The target is a peptidylprolyl isomerase from Emiliania huxleyi, possibly a single domain of it. The site is a pocket lined with aromatic side chains and rimmed by loops. All structures and binding outcomes here are computed, not measured.

Target sequence: TAPGFKYKFLREGGGEKPQPFQKVFVHYTGYLTDGTRFDTSYKPSYKADLKGAEEPFGFRLNKGKVISGWEGIVSGMTVGQRVVVYIPPEYAYGEQGAGSKIPPNSPLVFYMELVKL

The binder is a nanobody, numbered sequentially along its chain, and starts as: QVQLQESGGGLVQAGGSLRLSCAASGNTLSIYAMGWYRQAPGKEREFVAGISDVGTNYADSVKGRFTISRDNAKNTVYLQMNSLKPEDTAVYYCAARRFPIPENYWGQGTQVTVSS

Structure prediction before any mutation:
Amino acid sequence: TAPGFKYKFLREGGGEKPQPFQKVFVHYTGYLTDGTRFDTSYKPSYKADLKGAEEPFGFRLNKGKVISGWEGIVSGMTVGQRVVVYIPPEYAYGEQGAGSKIPPNSPLVFYMELVKL
Amino acid sequence: QVQLQESGGGLVQAGGSLRLSCAASGNTLSIYAMGWYRQAPGKEREFVAGISDVGTNYADSVKGRFTISRDNAKNTVYLQMNSLKPEDTAVYYCAARRFPIPENYWGQGTQVTVSS
Repeated sequence: TAPGFKYKFLREGGGEKPQPFQKVFVHYTGYLTDGTRFDTSYKPSYKADLKGAEEPFGFRLNKGKVISGWEGIVSGMTVGQRVVVYIPPEYAYGEQGAGSKIPPNSPLVFYMELVKL
Repeated sequence: QVQLQESGGGLVQAGGSLRLSCAASGNTLSIYAMGWYRQAPGKEREFVAGISDVGTNYADSVKGRFTISRDNAKNTVYLQMNSLKPEDTAVYYCAARRFPIPENYWGQGTQVTVSS
């Protein structure tokens, strides 16, 4: 990991490691360092075929679909692994922040679970 | 991918009202922080209004005149624009933000023109 990252593995994965450019599915909750939750994937879905079940966030690795801090962490995970990660602002949303929820120069804390490939 | 389609723009006289709609497909609006932005010719895109699970917020230039709302059952976000001024003339864009995505998902925009 790049300097300034901190992480802790909460549960060992036993599954596959993702390959470059592979689609992955991650559950997460995001926090500011003051404890404010700014987002979570652990919400009931309104999609009829999921019948209220929570939908993990799917994206293709190494395609710029997520902040760079996520690219680094998820590439090193295995299916089933759960981590908490501290991401410095330069690997998140930087000096600009993001929308109304992420102030400029905010480090982020994510709980993450690699659910499936 | 969520896809966003704005509607409801048009030409209106100063002091008038318009209601913009942003219909989403491909995913539910409830997982996003939703917003409206606008871009006048020759200017940078600027934030207008936002709505999320925790509430609403507005740019100072539109407070008291514009109201953002959403209807999760219809998967649609609205912008009610009252007391319109010529300086509100712009292309209005609907935006969806889901962290950890680096950029917003954007609609194609709808033109609002306010004549004096």

Initially, the binder's CDR3 places Phe99 and Pro100 in the pocket, among target Tyr28, Phe38, Trp70 and Tyr93. Each variant is compared with the parent sequence, the best design up to that point.

The likely effect of Phe99Tyr, Pro102Ile and Glu103Thr in CDR3 is that binding gets stronger. Tyr99 adds a hydrogen bond to the backbone of target Ala98 but loses a backbone bond to target Asp39. Binder Ile102 lies along the target's Gly64–Ile67 loop, pairing backbones with its Lys65, which Thr103 also touches. The nanobody shifts, trading a salt bridge to target Lys43 for contacts that include a hydrogen bond from its Ser30 to target Asp39. The mutations share the credit, and this variant becomes the parent sequence.

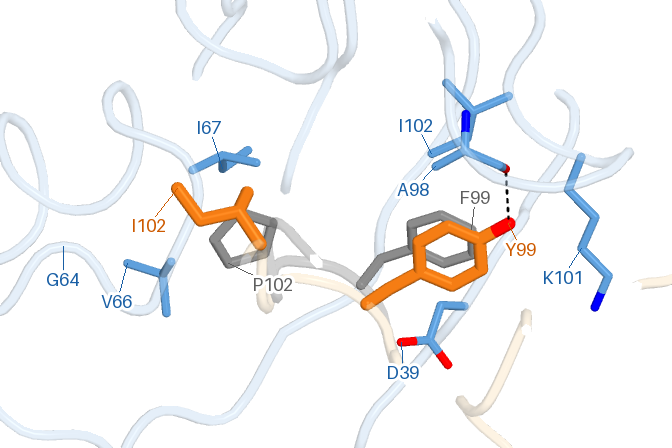
Phe99Tyr and Pro102Ile, with old side chains in gray, new ones in orange, and target residues including Asp39, Val66 and Ala98 in blue. Only one of the repeated predictions is pictured each time, with dashes for its possible hydrogen bonds; only those that persist from model to model count as bonds in the text.

If the binder undergoes Tyr105His in CDR3, its complex is predicted to form less readily. Tyr105 only grazes target Phe57, and histidine finds no lasting partner. The nanobody repositions and loses the Ser30 hydrogen bond, so the tyrosine may help indirectly by supporting the loop.

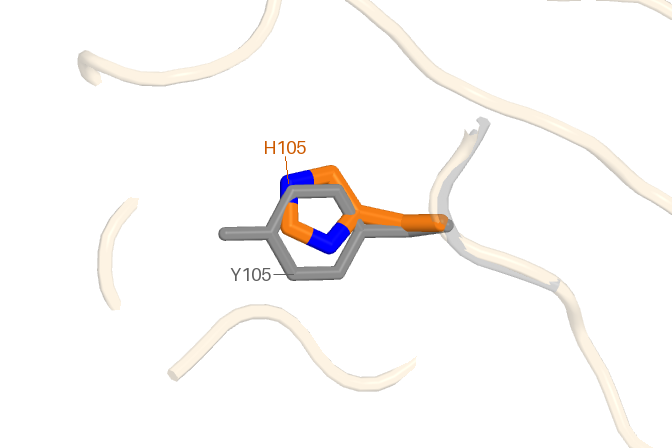
Tyr105His, with the old binder laid onto the new pose and no target residue near enough to draw.

With Ile101Ser applied in CDR3, binding is presumably much enhanced. Serine gives up isoleucine's contacts with target Phe57 and Lys65 but keeps the backbone hydrogen bond to target Tyr93. Lost contacts do not explain a gain, though a small polar side chain may let the loop settle with less crowding. This variant becomes the parent sequence.

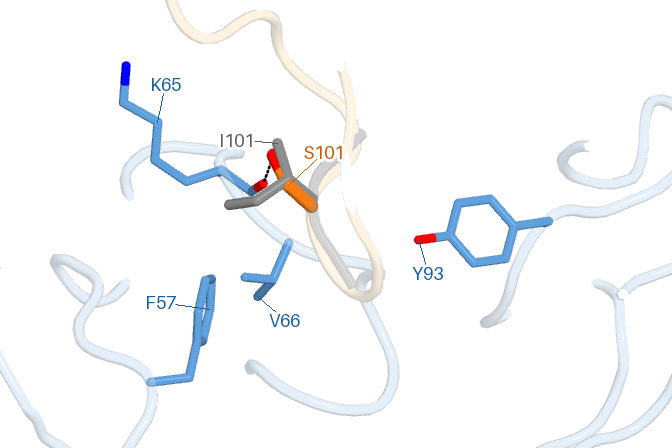
Ile101Ser beside target Phe57, Lys65, Val66 and Tyr93.

The likely effect of Ser30Gly and Tyr32Glu in CDR1 is that binding gets much weaker. Glycine lacks the hydroxyl that bonds to target Asp39. Glutamate replaces a ring resting against target Ala98 and Gly99 with a hydrogen bond to the latter's backbone. Either loss could matter, and a new salt bridge from binder Arg98 to target Asp39 does not compensate.

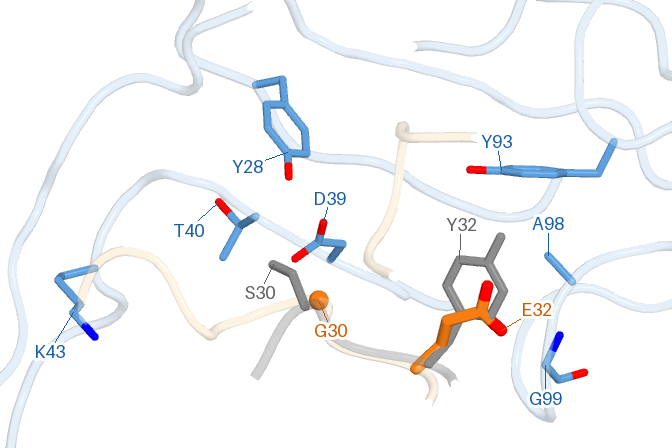
Ser30Gly and Tyr32Glu near target Asp39, Ala98 and Gly99.

If the binder undergoes Tyr32Val and Arg98Thr, its complex is expected to form far less readily. No reliable binding arrangement emerges. In the parent sequence, Tyr32 covers target Ala98 and Gly99, while CDR3's Arg98 hydrogen-bonds to target Tyr28 and leans against target Phe57. The shorter replacements probably cannot reach these partners.

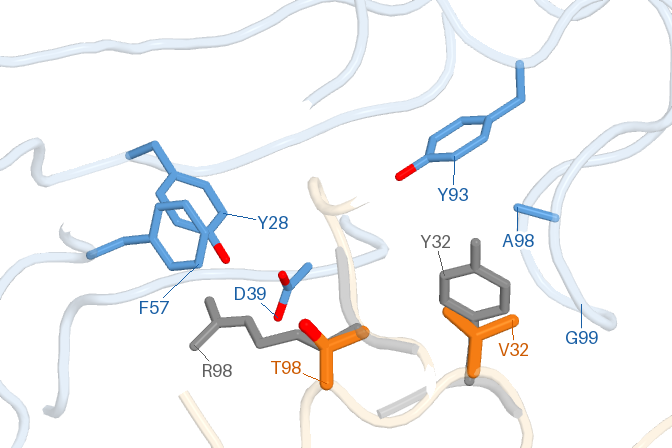
Tyr32Val and Arg98Thr with target Tyr28, Phe57, Ala98 and Gly99.

With Ser30Trp applied, binding is presumably reduced. The indole meets target Lys43, Leu50 and Ala53, but the hydrogen bond to target Asp39 disappears. The nanobody moves, separating its Ile102 from target Tyr93. The added surface apparently does not repay the disturbance.

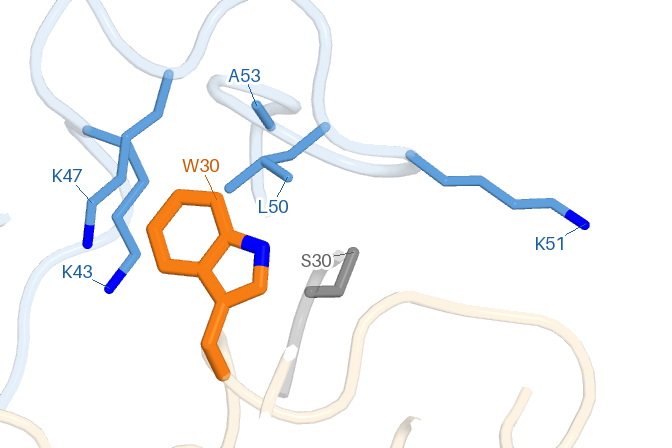
Ser30Trp near target Lys43, Leu50 and Ala53, with the old binder laid onto the new pose.

The likely effect of Leu29Ile, Tyr99Met and Pro100Ala is that binding gets much weaker. The binder cannot be placed with confidence. Its Leu29 is marginal in the parent sequence, but Tyr99 fills the space by target Phe38, and Pro100 nestles against target Tyr28, Phe57 and Trp70. Losing both rings plausibly leaves the pocket poorly filled.

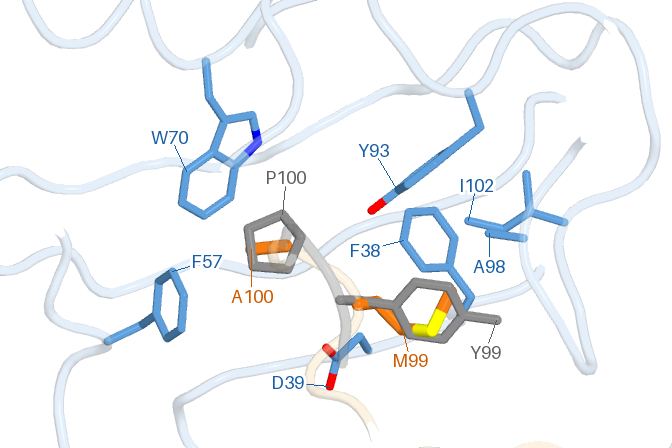
Tyr99Met and Pro100Ala among target Phe38, Phe57, Trp70 and Tyr93.

If the binder undergoes Val54Thr and Ser101Glu, its complex is predicted to form less readily. In CDR2, threonine keeps valine's contact with target Ser100. Binder Glu101 touches target Phe57 and Lys65, as isoleucine did. This fits the idea that bulk is unwelcome there, although the threonine may contribute.

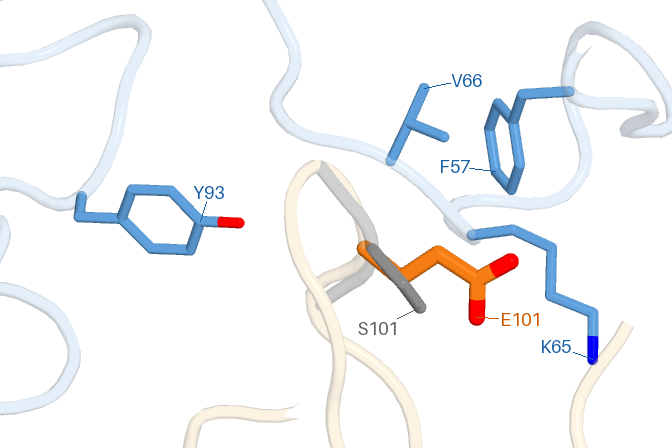
Ser101Glu beside target Phe57, Lys65, Val66 and Tyr93.

With Val54Ile and Tyr105Leu applied, binding is presumably reduced. Binder residue 54 moves from target Ser100 to target Lys101, and Leu105 has no stable contact. As with histidine at 105, the nanobody reorients and its Ser30 lets go of target Asp39, again suggesting a supporting role for the tyrosine.

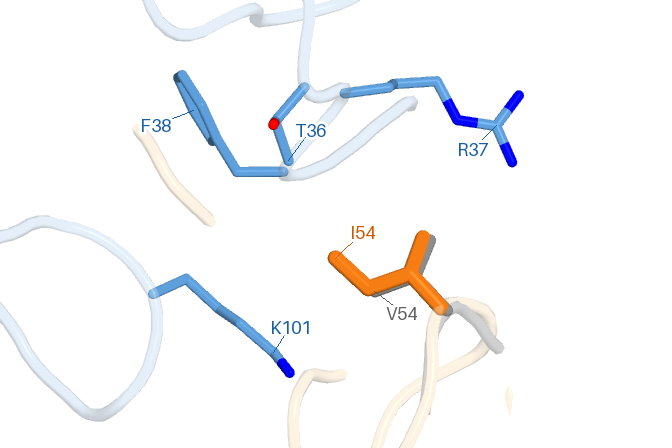
Val54Ile near target Arg37, Phe38 and Lys101, with the old binder laid onto the new pose.

The likely effect of Tyr99Leu and Ile102Leu is that binding gets much weaker. Leu99 stays in the pocket but loses both the contact and the hydrogen bond with target Ala98. Leu102 keeps its backbone pairing with target Lys65, yet the binder shifts and its Ser30 and Tyr32 lose their partners. The missing aromatic ring is a plausible cause, though it is not tested alone.

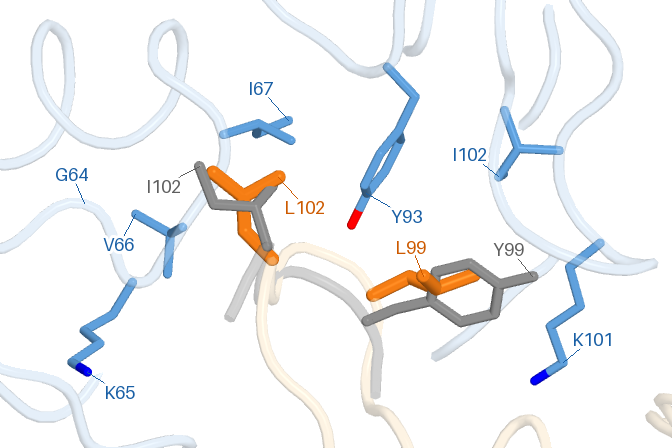
Tyr99Leu and Ile102Leu with target Lys65, Val66, Tyr93 and Lys101.

If the binder undergoes Leu29Trp and Tyr99Trp, its complex is expected to form more readily. In CDR1, Leu29 only brushes the target, whereas Trp29 rests against target Pro44 and hydrogen-bonds to the backbone of target Thr40. Trp99 keeps most of tyrosine's pocket contacts, and its indole can still donate a hydrogen bond to the backbone of target Ala98. Either mutation may drive the gain, and this variant becomes the parent sequence.

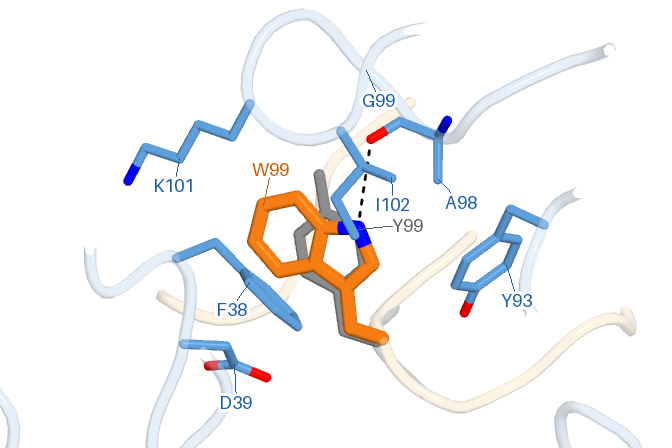
Tyr99Trp among target Phe38, Asp39, Tyr93 and Ala98.

With Tyr32Lys, Pro100Gln and Ile102Leu applied, binding is presumably much reduced. The modelled complex is too uncertain to yield contacts. Tyr32's ring is gone from the rim, and a flexible, polar glutamine seems a poor substitute for proline against target Trp70, but the effects cannot be separated.

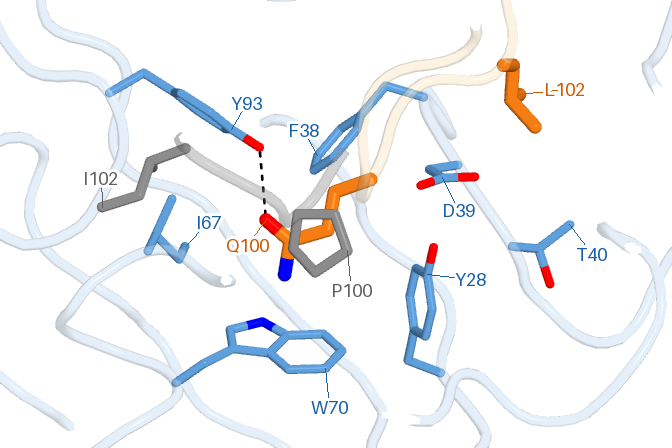
Pro100Gln and Ile102Leu near target Tyr28, Ile67, Trp70 and Tyr93.

The likely effect of Asp53Asn and Pro100Thr is that binding gets much weaker. No dependable complex is found. In the parent sequence, CDR2's Asp53 hydrogen-bonds to target Ser100, which asparagine could in principle also do. Suspicion therefore falls more on losing proline, whose ring holds the backbone that bonds to target Ile67 and Tyr93.

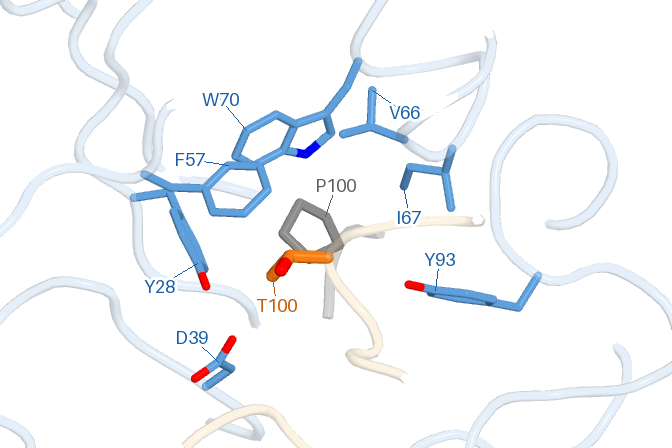
Pro100Thr near target Tyr28, Ile67, Trp70 and Tyr93, with the variant laid onto the earlier design's pose.

If the binder undergoes Ser30Glu, Ser101Ala and Thr103Ser, its complex is predicted to form far less readily. Its position on the target is unresolved. Glu30 would bring a negative charge toward target Asp39. Ala101 lacks the hydroxyl with which Ser101 now bonds to the backbone of target Lys65, and Ser103 offers that lysine less surface. Any of these could contribute.

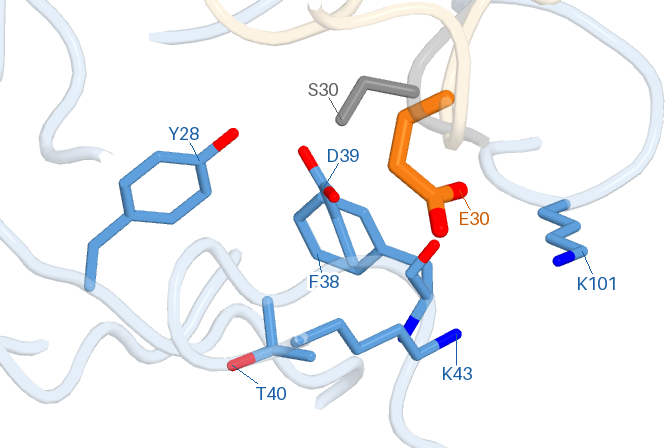
Ser30Glu near target Asp39, Thr40 and Lys43.

With Pro100Val and Tyr105Met applied, binding is presumably much reduced. No trustworthy placement results. Valine is hydrophobic but lacks proline's ring, suggesting that the pocket wants shape as well as a nonpolar surface. The loss of binder Tyr105 may add to the cost.

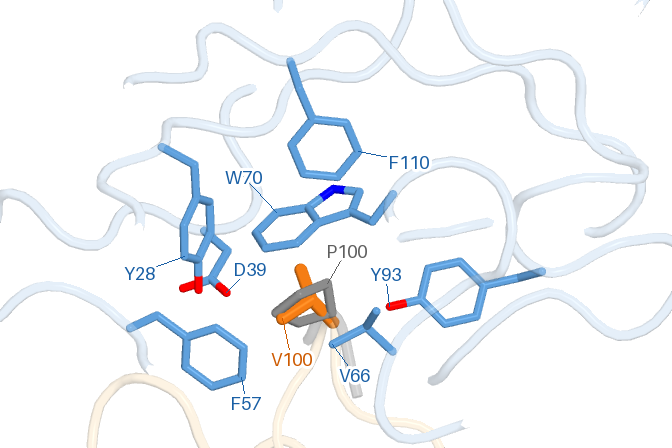
Pro100Val among target Tyr28, Phe57, Trp70 and Tyr93.

The likely effect of Trp29Leu, Trp99Pro and Ser101Ile is that binding gets much weaker. The prediction settles on no clear complex. Two of these mutations restore starting residues, probably sacrificing the hydrogen bonds to target Thr40 and Lys65. Proline at binder position 99 can neither fill the indole's space nor bond to target Ala98.

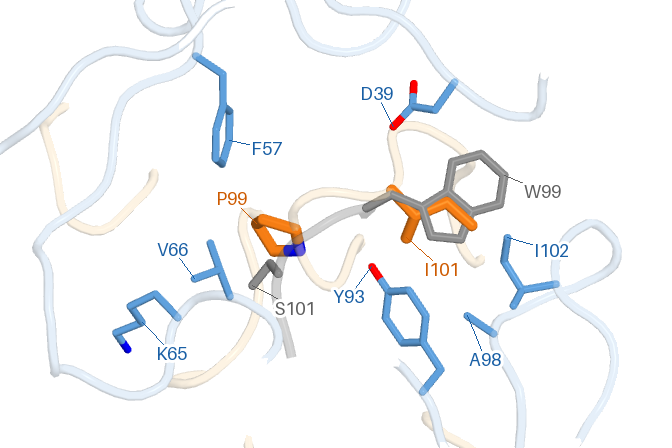
Trp99Pro and Ser101Ile near target Asp39, Lys65, Tyr93 and Ala98.

The best design carries Leu29Trp, Phe99Trp, Ile101Ser, Pro102Ile and Glu103Thr. It is predicted to bind far better than the start, with a confidently modelled interface.

Final sequence: QVQLQESGGGLVQAGGSLRLSCAASGNTWSIYAMGWYRQAPGKEREFVAGISDVGTNYADSVKGRFTISRDNAKNTVYLQMNSLKPEDTAVYYCAARRWPSITNYWGQGTQVTVSS

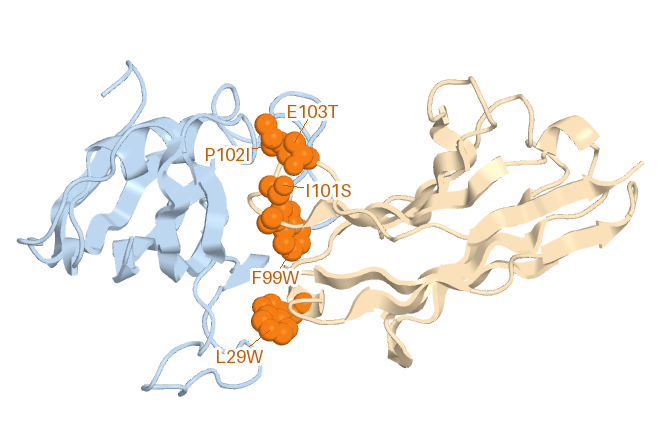
The whole final complex, with the target pale blue, the binder pale orange and side chains that differ from the start as orange spheres.

The predictions favor a binder whose CDR3 carries the interface. At binder position 99, they favor an aromatic side chain that can hydrogen-bond to target Ala98, followed by Pro100 against the pocket's aromatic lining. Position 101 suits a small polar serine, the clearest gain from a single mutation. Binder Ile102 and Thr103 follow the target's Lys65 loop, while binder Arg98 reaches target Tyr28. Around the rim, the favored binder residues are Trp29 by target Pro44, Ser30 bonded to target Asp39, and Tyr32 over target Ala98 and Gly99.

The predictions disfavor non-aromatic residues at binder position 99, bulk at 101, and replacing Pro100, Ser30, Tyr32 or even the peripheral Tyr105. Much of this evidence, including all of it for Pro100, comes from combined mutations, so the contribution of each position remains an inference.